# Minibinder variants against the sigma-70 factor

The target is the DNA-directed RNA polymerase sigma-70 factor, possibly a single domain of it.

Target sequence: MSKDLLENIADDILVYKIVETKNQHLFGILYDRYAHAVYNKCLSFVEEQEEAQDMTHDIFVKLFVKLKTYQSKSKFSTWLYSFTYNFCVNHIQRKIKEERKNYSVTDDLIDNYNDELIDDKEIFELKIEKLTQSLKELDVEDKSILLMKYQDEFSIKEISDTLEIGESATKMRLNRAKNRLLKIYNAL

Starting binder sequence: MSKRLIGLLMFLLVFSFFGRGDEDNEKSIAEVAKMLKEAIKEHPEIKTEEEAEALFKEVLEKWREERR

The two are predicted to dock like this:
Amino acid sequence: MSKDLLENIADDILVYKIVETKNQHLFGILYDRYAHAVYNKCLSFVEEQEEAQDMTHDIFVKLFVKLKTYQSKSKFSTWLYSFTYNFCVNHIQRKIKEERKNYSVTDDLIDNYNDELIDDKEIFELKIEKLTQSLKELDVEDKSILLMKYQDEFSIKEISDTLEIGESATKMRLNRAKNRLLKIYNAL
Amino acid sequence: MSKRLIGLLMFLLVFSFFGRGDEDNEKSIAEVAKMLKEAIKEHPEIKTEEEAEALFKEVLEKWREERR
């Protein structure tokens, strides 16, 4: 099959062929399709270009081994972005634990948030610049769930599957993330 | 369009461009915001969040197509 034809085949077909043959040239085509998008998602979490490049490489190394687990129950891009978000959260959490060992060890605390559901209208009146800064300051788990929902348009079920929690818990965590984002916004 | 729905459009706009390191996010946000402002004028009938989200997606996709 010519290189040009391979570069235009659908993701599901390309992935099936990679898994079937373990062909690294075919995987290179998949890499070329998604490396920029994966890199940009990594930048949402670390903001340093060199670190985001390293994370992108690590993600694709792990992807080559894990690609066989893709079962076509969702678009490949959704599955890949779920994989990427899980990697990014894990990376930041390890980084936080190492920093805590260097300074002090603290238990994970239950966040003190208002049990009241926040009205989406309050978030929607936020100024762009303050909102962007608030997202940068947000904890990795809250940032991840908001990006899944609002940047990548994951359904509640897709977020639930990614986080391996129930849909009710997903809705609660999403609301918590909105509340914390607003709290940071109002403090700026 | 209501103040609340305009706020929703700004929220969606920020999330669409967050984390884009190689692009001029300020310029891109300004361009899409300008297109949204014109689209809002053309659609005074929009009164729900679902309709506003649909308008945003249409505008963003048009912006992306113009940059191919």

All structures and outcomes here are predicted rather than measured, and real binding may differ.

## 1. M10K and I29F

Mutating the binder with M10K and I29F is predicted to be harmful relative to the starting design, which remains the baseline. M10 in helix 1 and I29 in helix 2 both rest against target I128, and the variant cannot be placed reliably. A charge or a bulkier ring may suit this hydrophobic spot poorly.

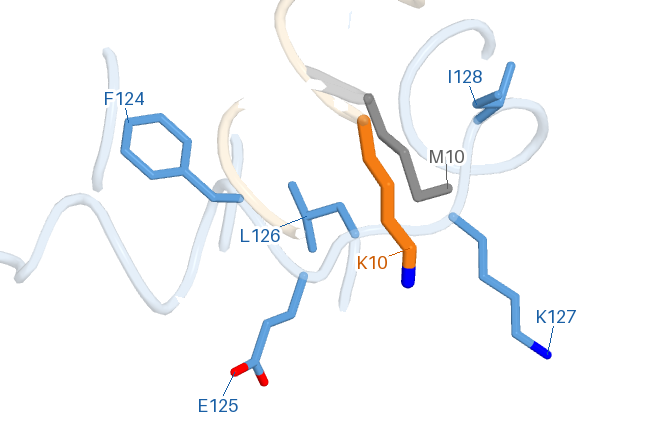
M10K overlaid on the baseline pose, with the old side chain in gray, the new one in orange, and target residues, including F124 and I128, in blue. Throughout, dashed lines are the polar contacts of just the one model drawn; the text counts only contacts that most of the models share.

## 2. G19E and E49D

G19E with E49D gives a poorer predicted binder. The binder's loop residue G19 grazes target N40, L43 and S44, while E49 in helix 3 skims target F124. No dependable binding mode emerges afterward, perhaps because the loop needs glycine's small size or flexibility.

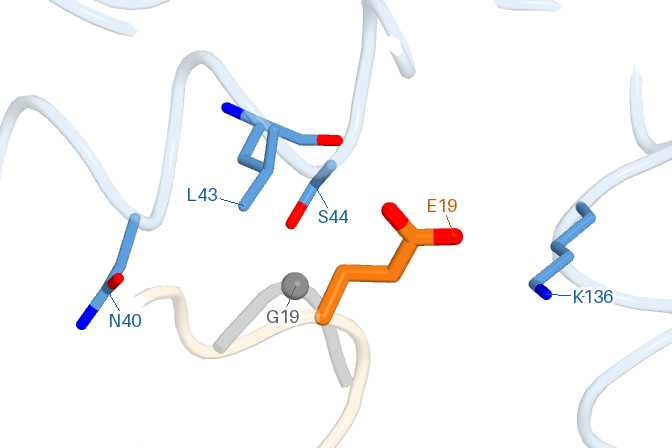
G19E beside target N40, L43, S44 and K136.

## 3. L12M and F15R

L12M and F15R, both in helix 1, are predicted to be very harmful together. L12 only brushes target Y150, but F15 nestles among target L135, L146, L147 and Y150. The variant's placement is uncertain. Burying a charged arginine in that hydrophobic pocket is the likely cost, although L12M may contribute.

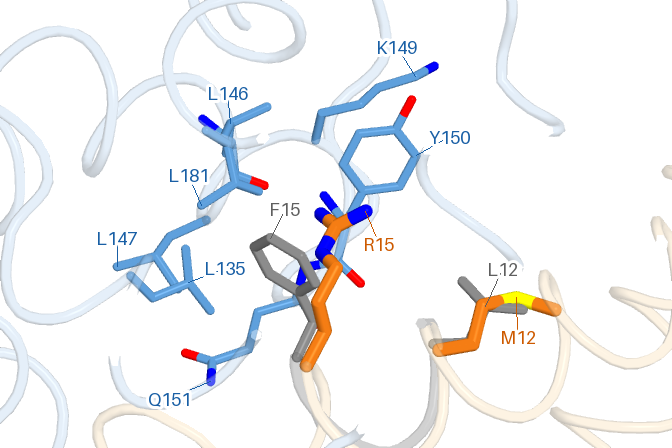
F15R and L12M overlaid on the baseline pose, with target L135, L146, L147 and Y150.

## 4. R4E and E49D

The pair R4E and E49D is predicted to be harmless, but brings no gain and is not kept. R4 in helix 1 lies against target K121, and E49 marginally meets target F124. Neither replacement holds a lasting contact, so both interactions appear dispensable.

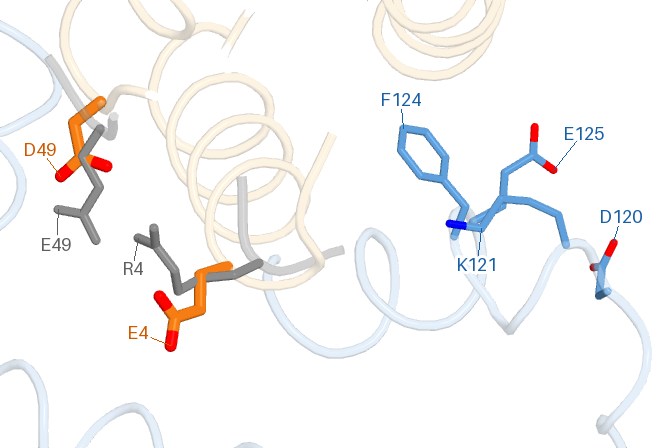
R4E and E49D with target D120, K121, F124 and E125.

## 5. S16T and N25R

S16T plus N25R makes a better predicted binder and becomes the baseline. T16 in helix 1 touches target Q151 as lightly as serine does. In helix 2, N25 has no stable partner, and R25 sits near target K136, where like charges would normally repel. These contacts do not explain the gain.

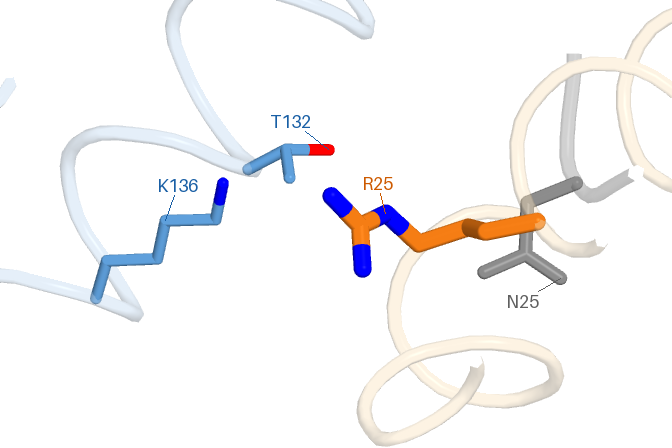
N25R near target T132 and K136.

## 6. K3L and F15L

K3L with F15L is predicted to be harmless, and the baseline stays. In helix 1, L3 gives up lysine's faint contact with target E125. L15 no longer reaches target L181, but keeps the rest of the pocket and the backbone hydrogen bond to target Q151. A smaller hydrophobic residue therefore seems sufficient.

Elsewhere, gains and losses may cancel. Binder L12 and T16 engage target Y150 and Q151, while binder M10 leaves target I128 and binder D22 loses a salt bridge to target K136.

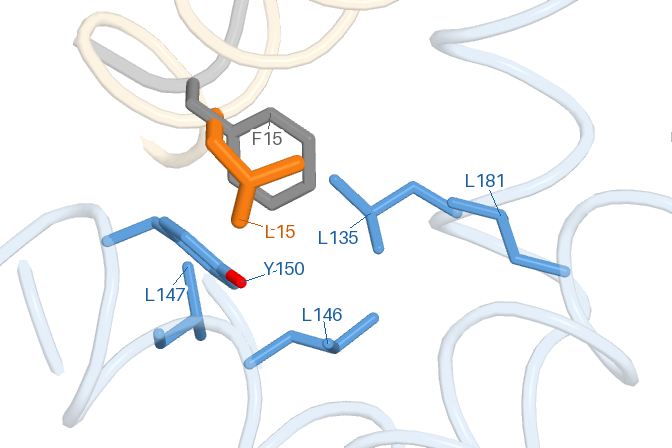
F15L among target L135, L146, L147, Y150 and L181.

## 7. K3W and E49K

Combining K3W and E49K yields a much poorer predicted binder. Only K3's slight contact with target E125 disappears, and position 49 has no steady partner before or after. The contacts leave so large a drop unexplained.

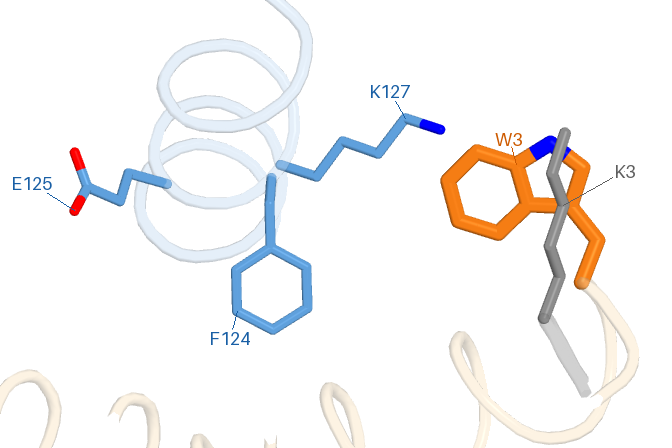
K3W with target F124, E125 and K127.

## 8. G7E and E49D

G7E and E49D leave predicted binding about the same and are not carried forward. G7 in helix 1 just reaches target F124 and E125, whereas E7 engages nothing consistently, and position 49 stays free of the target. Binder F11 picks up a contact with target L131, without evident benefit.

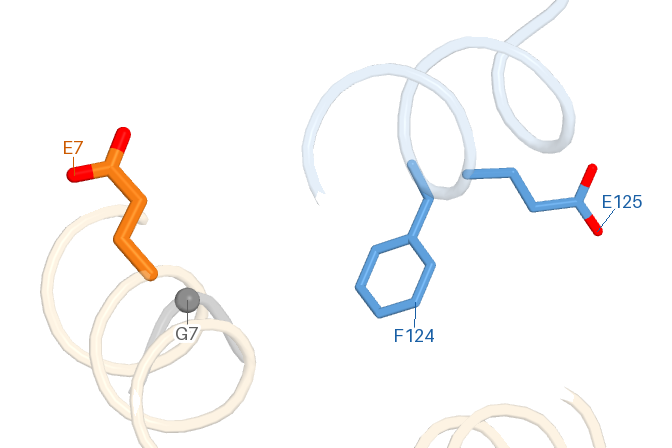
G7E with target F124 and E125.

## 9. M10R and F11Y

Together, M10R and F11Y are predicted to be harmful. R10 still leans on target I128, while the neighboring ring in helix 1 trades target I123 and Y150 for L131. Both mutations bring polar groups to a hydrophobic surface, so either could account for the loss.

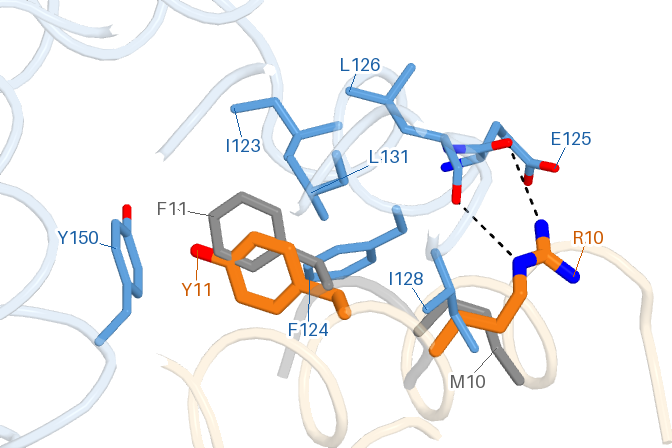
M10R and F11Y with target I123, I128, L131 and Y150.

## 10. R4P and F18L

The variant carrying R4P and F18L is a far poorer predicted binder. In the baseline, R4 meets target K121, and the loop residue F18 spans target S44, T132, L135, K136 and L147, with a backbone hydrogen bond to target Q151. The variant has no trustworthy pose. Leucine may underfill the ring's site, proline may distort helix 1, or both.

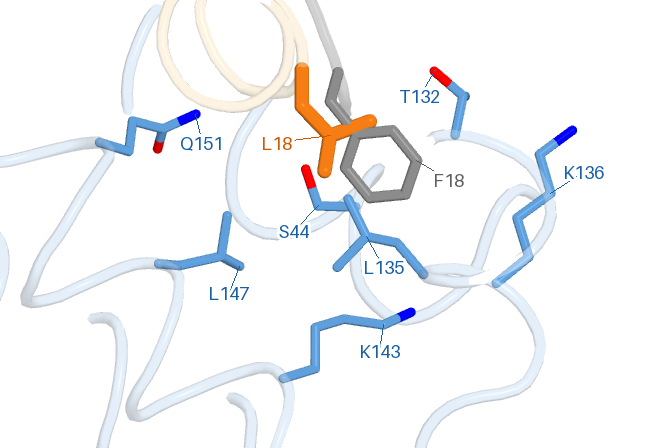
F18L among target S44, T132, L135, K136 and L147.

## 11. F15L and K57R

F15L with K57R is predicted to be very helpful, and both enter the baseline. In helix 3, K57 scarcely reaches target E153, whereas R57 lies along it, forms a salt bridge with it and hydrogen-bonds to the backbone of target Y150. L15 again occupies the hydrophobic pocket without reaching target L181.

The binder shifts, setting its L12 against target Y150 and giving its T16 a backbone hydrogen bond to target Q151, while its D22 parts from target K136. Since F15L brings no gain in variant 6, arginine's long reach and multiple hydrogen-bond donors plausibly matter, though neither mutation is tested alone.

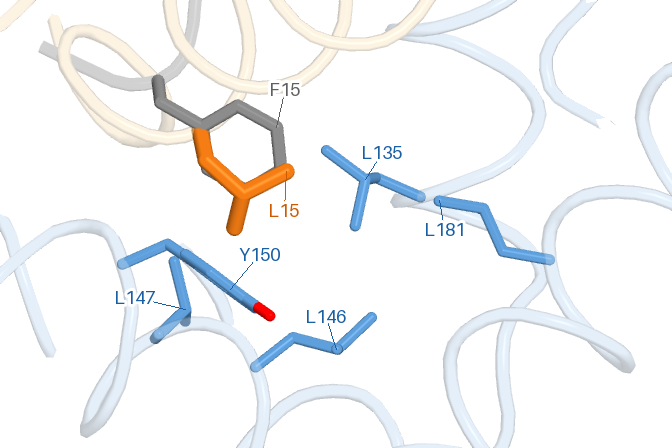
F15L with target L135, L146, L147, Y150 and L181.

## 12. I29Y and E53I

I29Y and E53I produce a much poorer predicted binder. Y29 keeps target I128 and adds a hydrogen bond to target T132, but lets go of target F124. In helix 3, I53 lacks glutamate's light touch on target Y150. Binder F11 also loses target K178, and binder R57 loses its hydrogen bond to target Y150 and its packing against target E153. The new bond apparently cannot offset these wider losses.

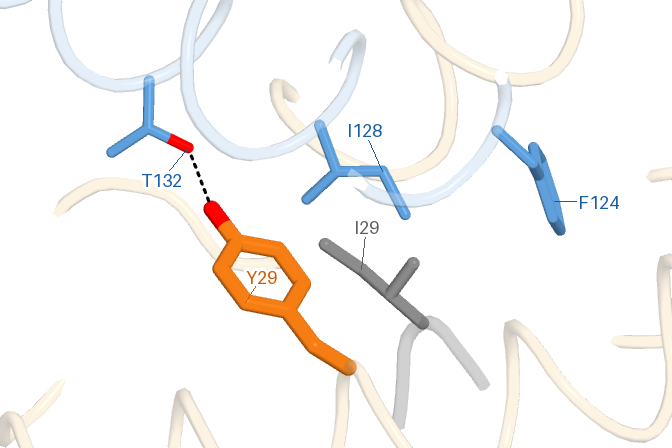
I29Y beside target F124, I128 and T132.

## 13. G19E and R57Y

Pairing G19E with R57Y is predicted to be very harmful. E19 presses against target L43 and S44, which glycine only grazes, and brings its negative charge near target E47. Y57 preserves arginine's packing and hydrogen bond but cannot form the salt bridge to target E153. Both the repulsion and the missing charge pair may count.

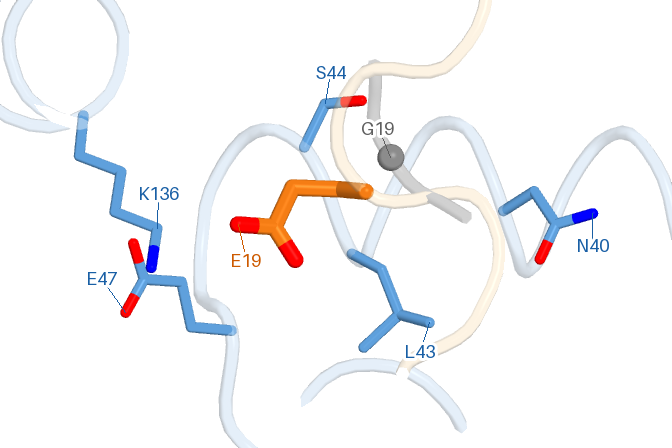
G19E near target L43, S44 and E47.

## 14. M10K and R57K

With M10K and R57K, the design is a far poorer predicted binder. M10 in this baseline touches target D115, E116, L117, F124, K127 and I128, of which K10 retains only K127 and I128. K57 holds none of arginine's contacts, suggesting that positive charge alone is insufficient there. A new contact between binder K37 and target F124 does not compensate.

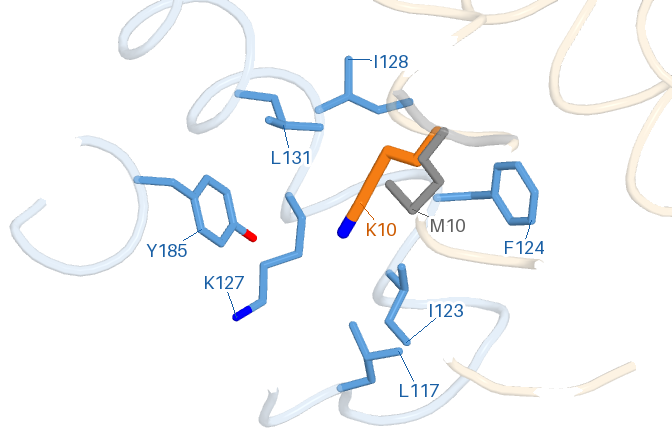
M10K with target L117, F124, K127 and I128.

## 15. K3M and L13F

K3M and L13F are predicted to be harmful. Position 3 swaps faint contacts with the target's Y113–E116 loop for one with target K127. In helix 1, L13 skims target F124, whereas F13 settles on target I128.

As the pose shifts, binder I29 loses target I128, and binder R57 loses its bond to target Y150 and its packing on target E153. Binder G21 and K37 gain contacts with target N40 and F124, respectively. The larger ring may be nudging the binder out of a more favorable position.

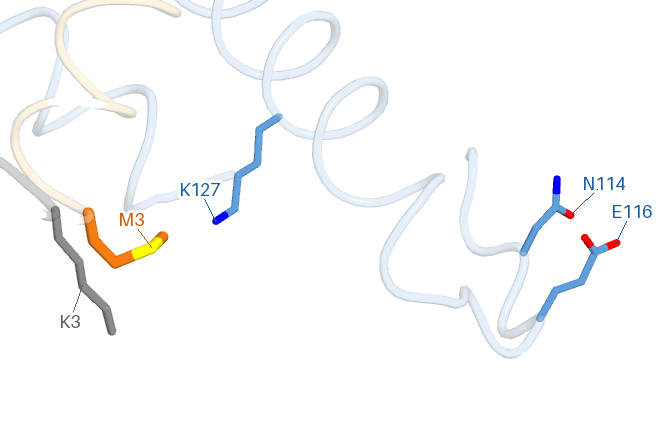
K3M with target N114, E116 and K127.

## 16. I6F and A33V

I6F plus A33V is predicted to be harmless, and the baseline is unchanged. F6 in helix 1 drops isoleucine's contact with target L117, while V33 in helix 2 sits against target F124 as alanine does. Both sites seem to allow some variation.

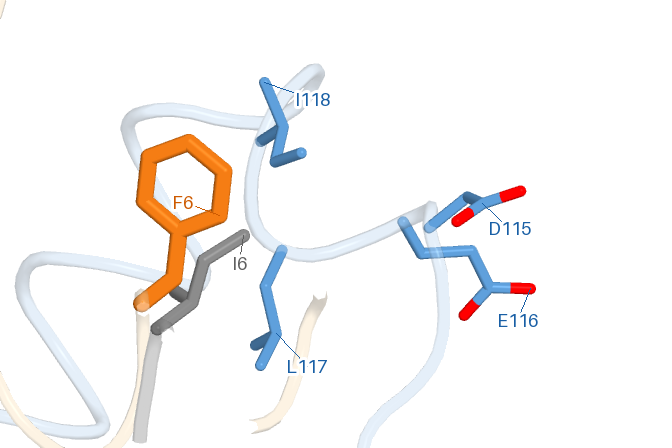
I6F with target D115, E116, L117 and I118.

## Final design and target preferences

Variant 11 is the best overall. It carries F15L, S16T, N25R and K57R, and is a far better predicted binder than the start.

Final binder sequence: MSKRLIGLLMFLLVLTFFGRGDEDREKSIAEVAKMLKEAIKEHPEIKTEEEAEALFREVLEKWREERR

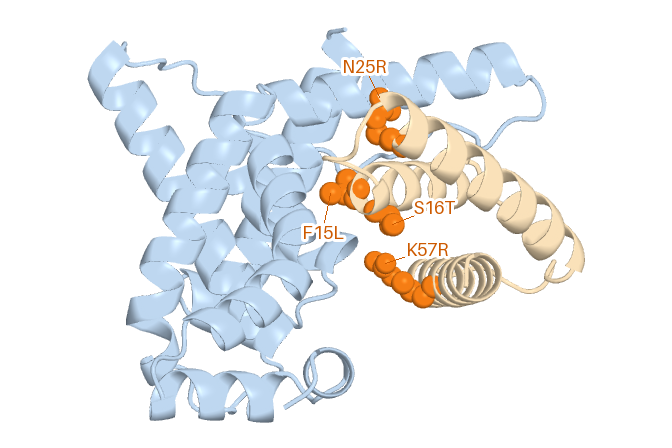
The final complex, with the target in pale blue, the binder in pale orange and side chains that differ from the start as orange spheres.

The predictions favor a hydrophobic binder face with a polar anchor. Binder M10, V14 and I29 cover the target surface around I128, and binder F11 meets target Y150, K178 and L181. Leucine or phenylalanine at binder position 15 fills the pocket lined by target L135, L146 and L147, with binder F18 alongside, and both make backbone hydrogen bonds to target Q151. Arginine is the preferred anchor at binder position 57, joining target E153 and the backbone of target Y150. Binder T16 and R25 are favored as a pair, for unclear reasons.

Because the mutations come in pairs, what to avoid is an inference. The predictions disfavor binders with positive charge at 10 or 15, glutamate in place of G19, or aromatic rings at 13 or 29. They also weigh heavily against R4P with F18L and K3W with E49K.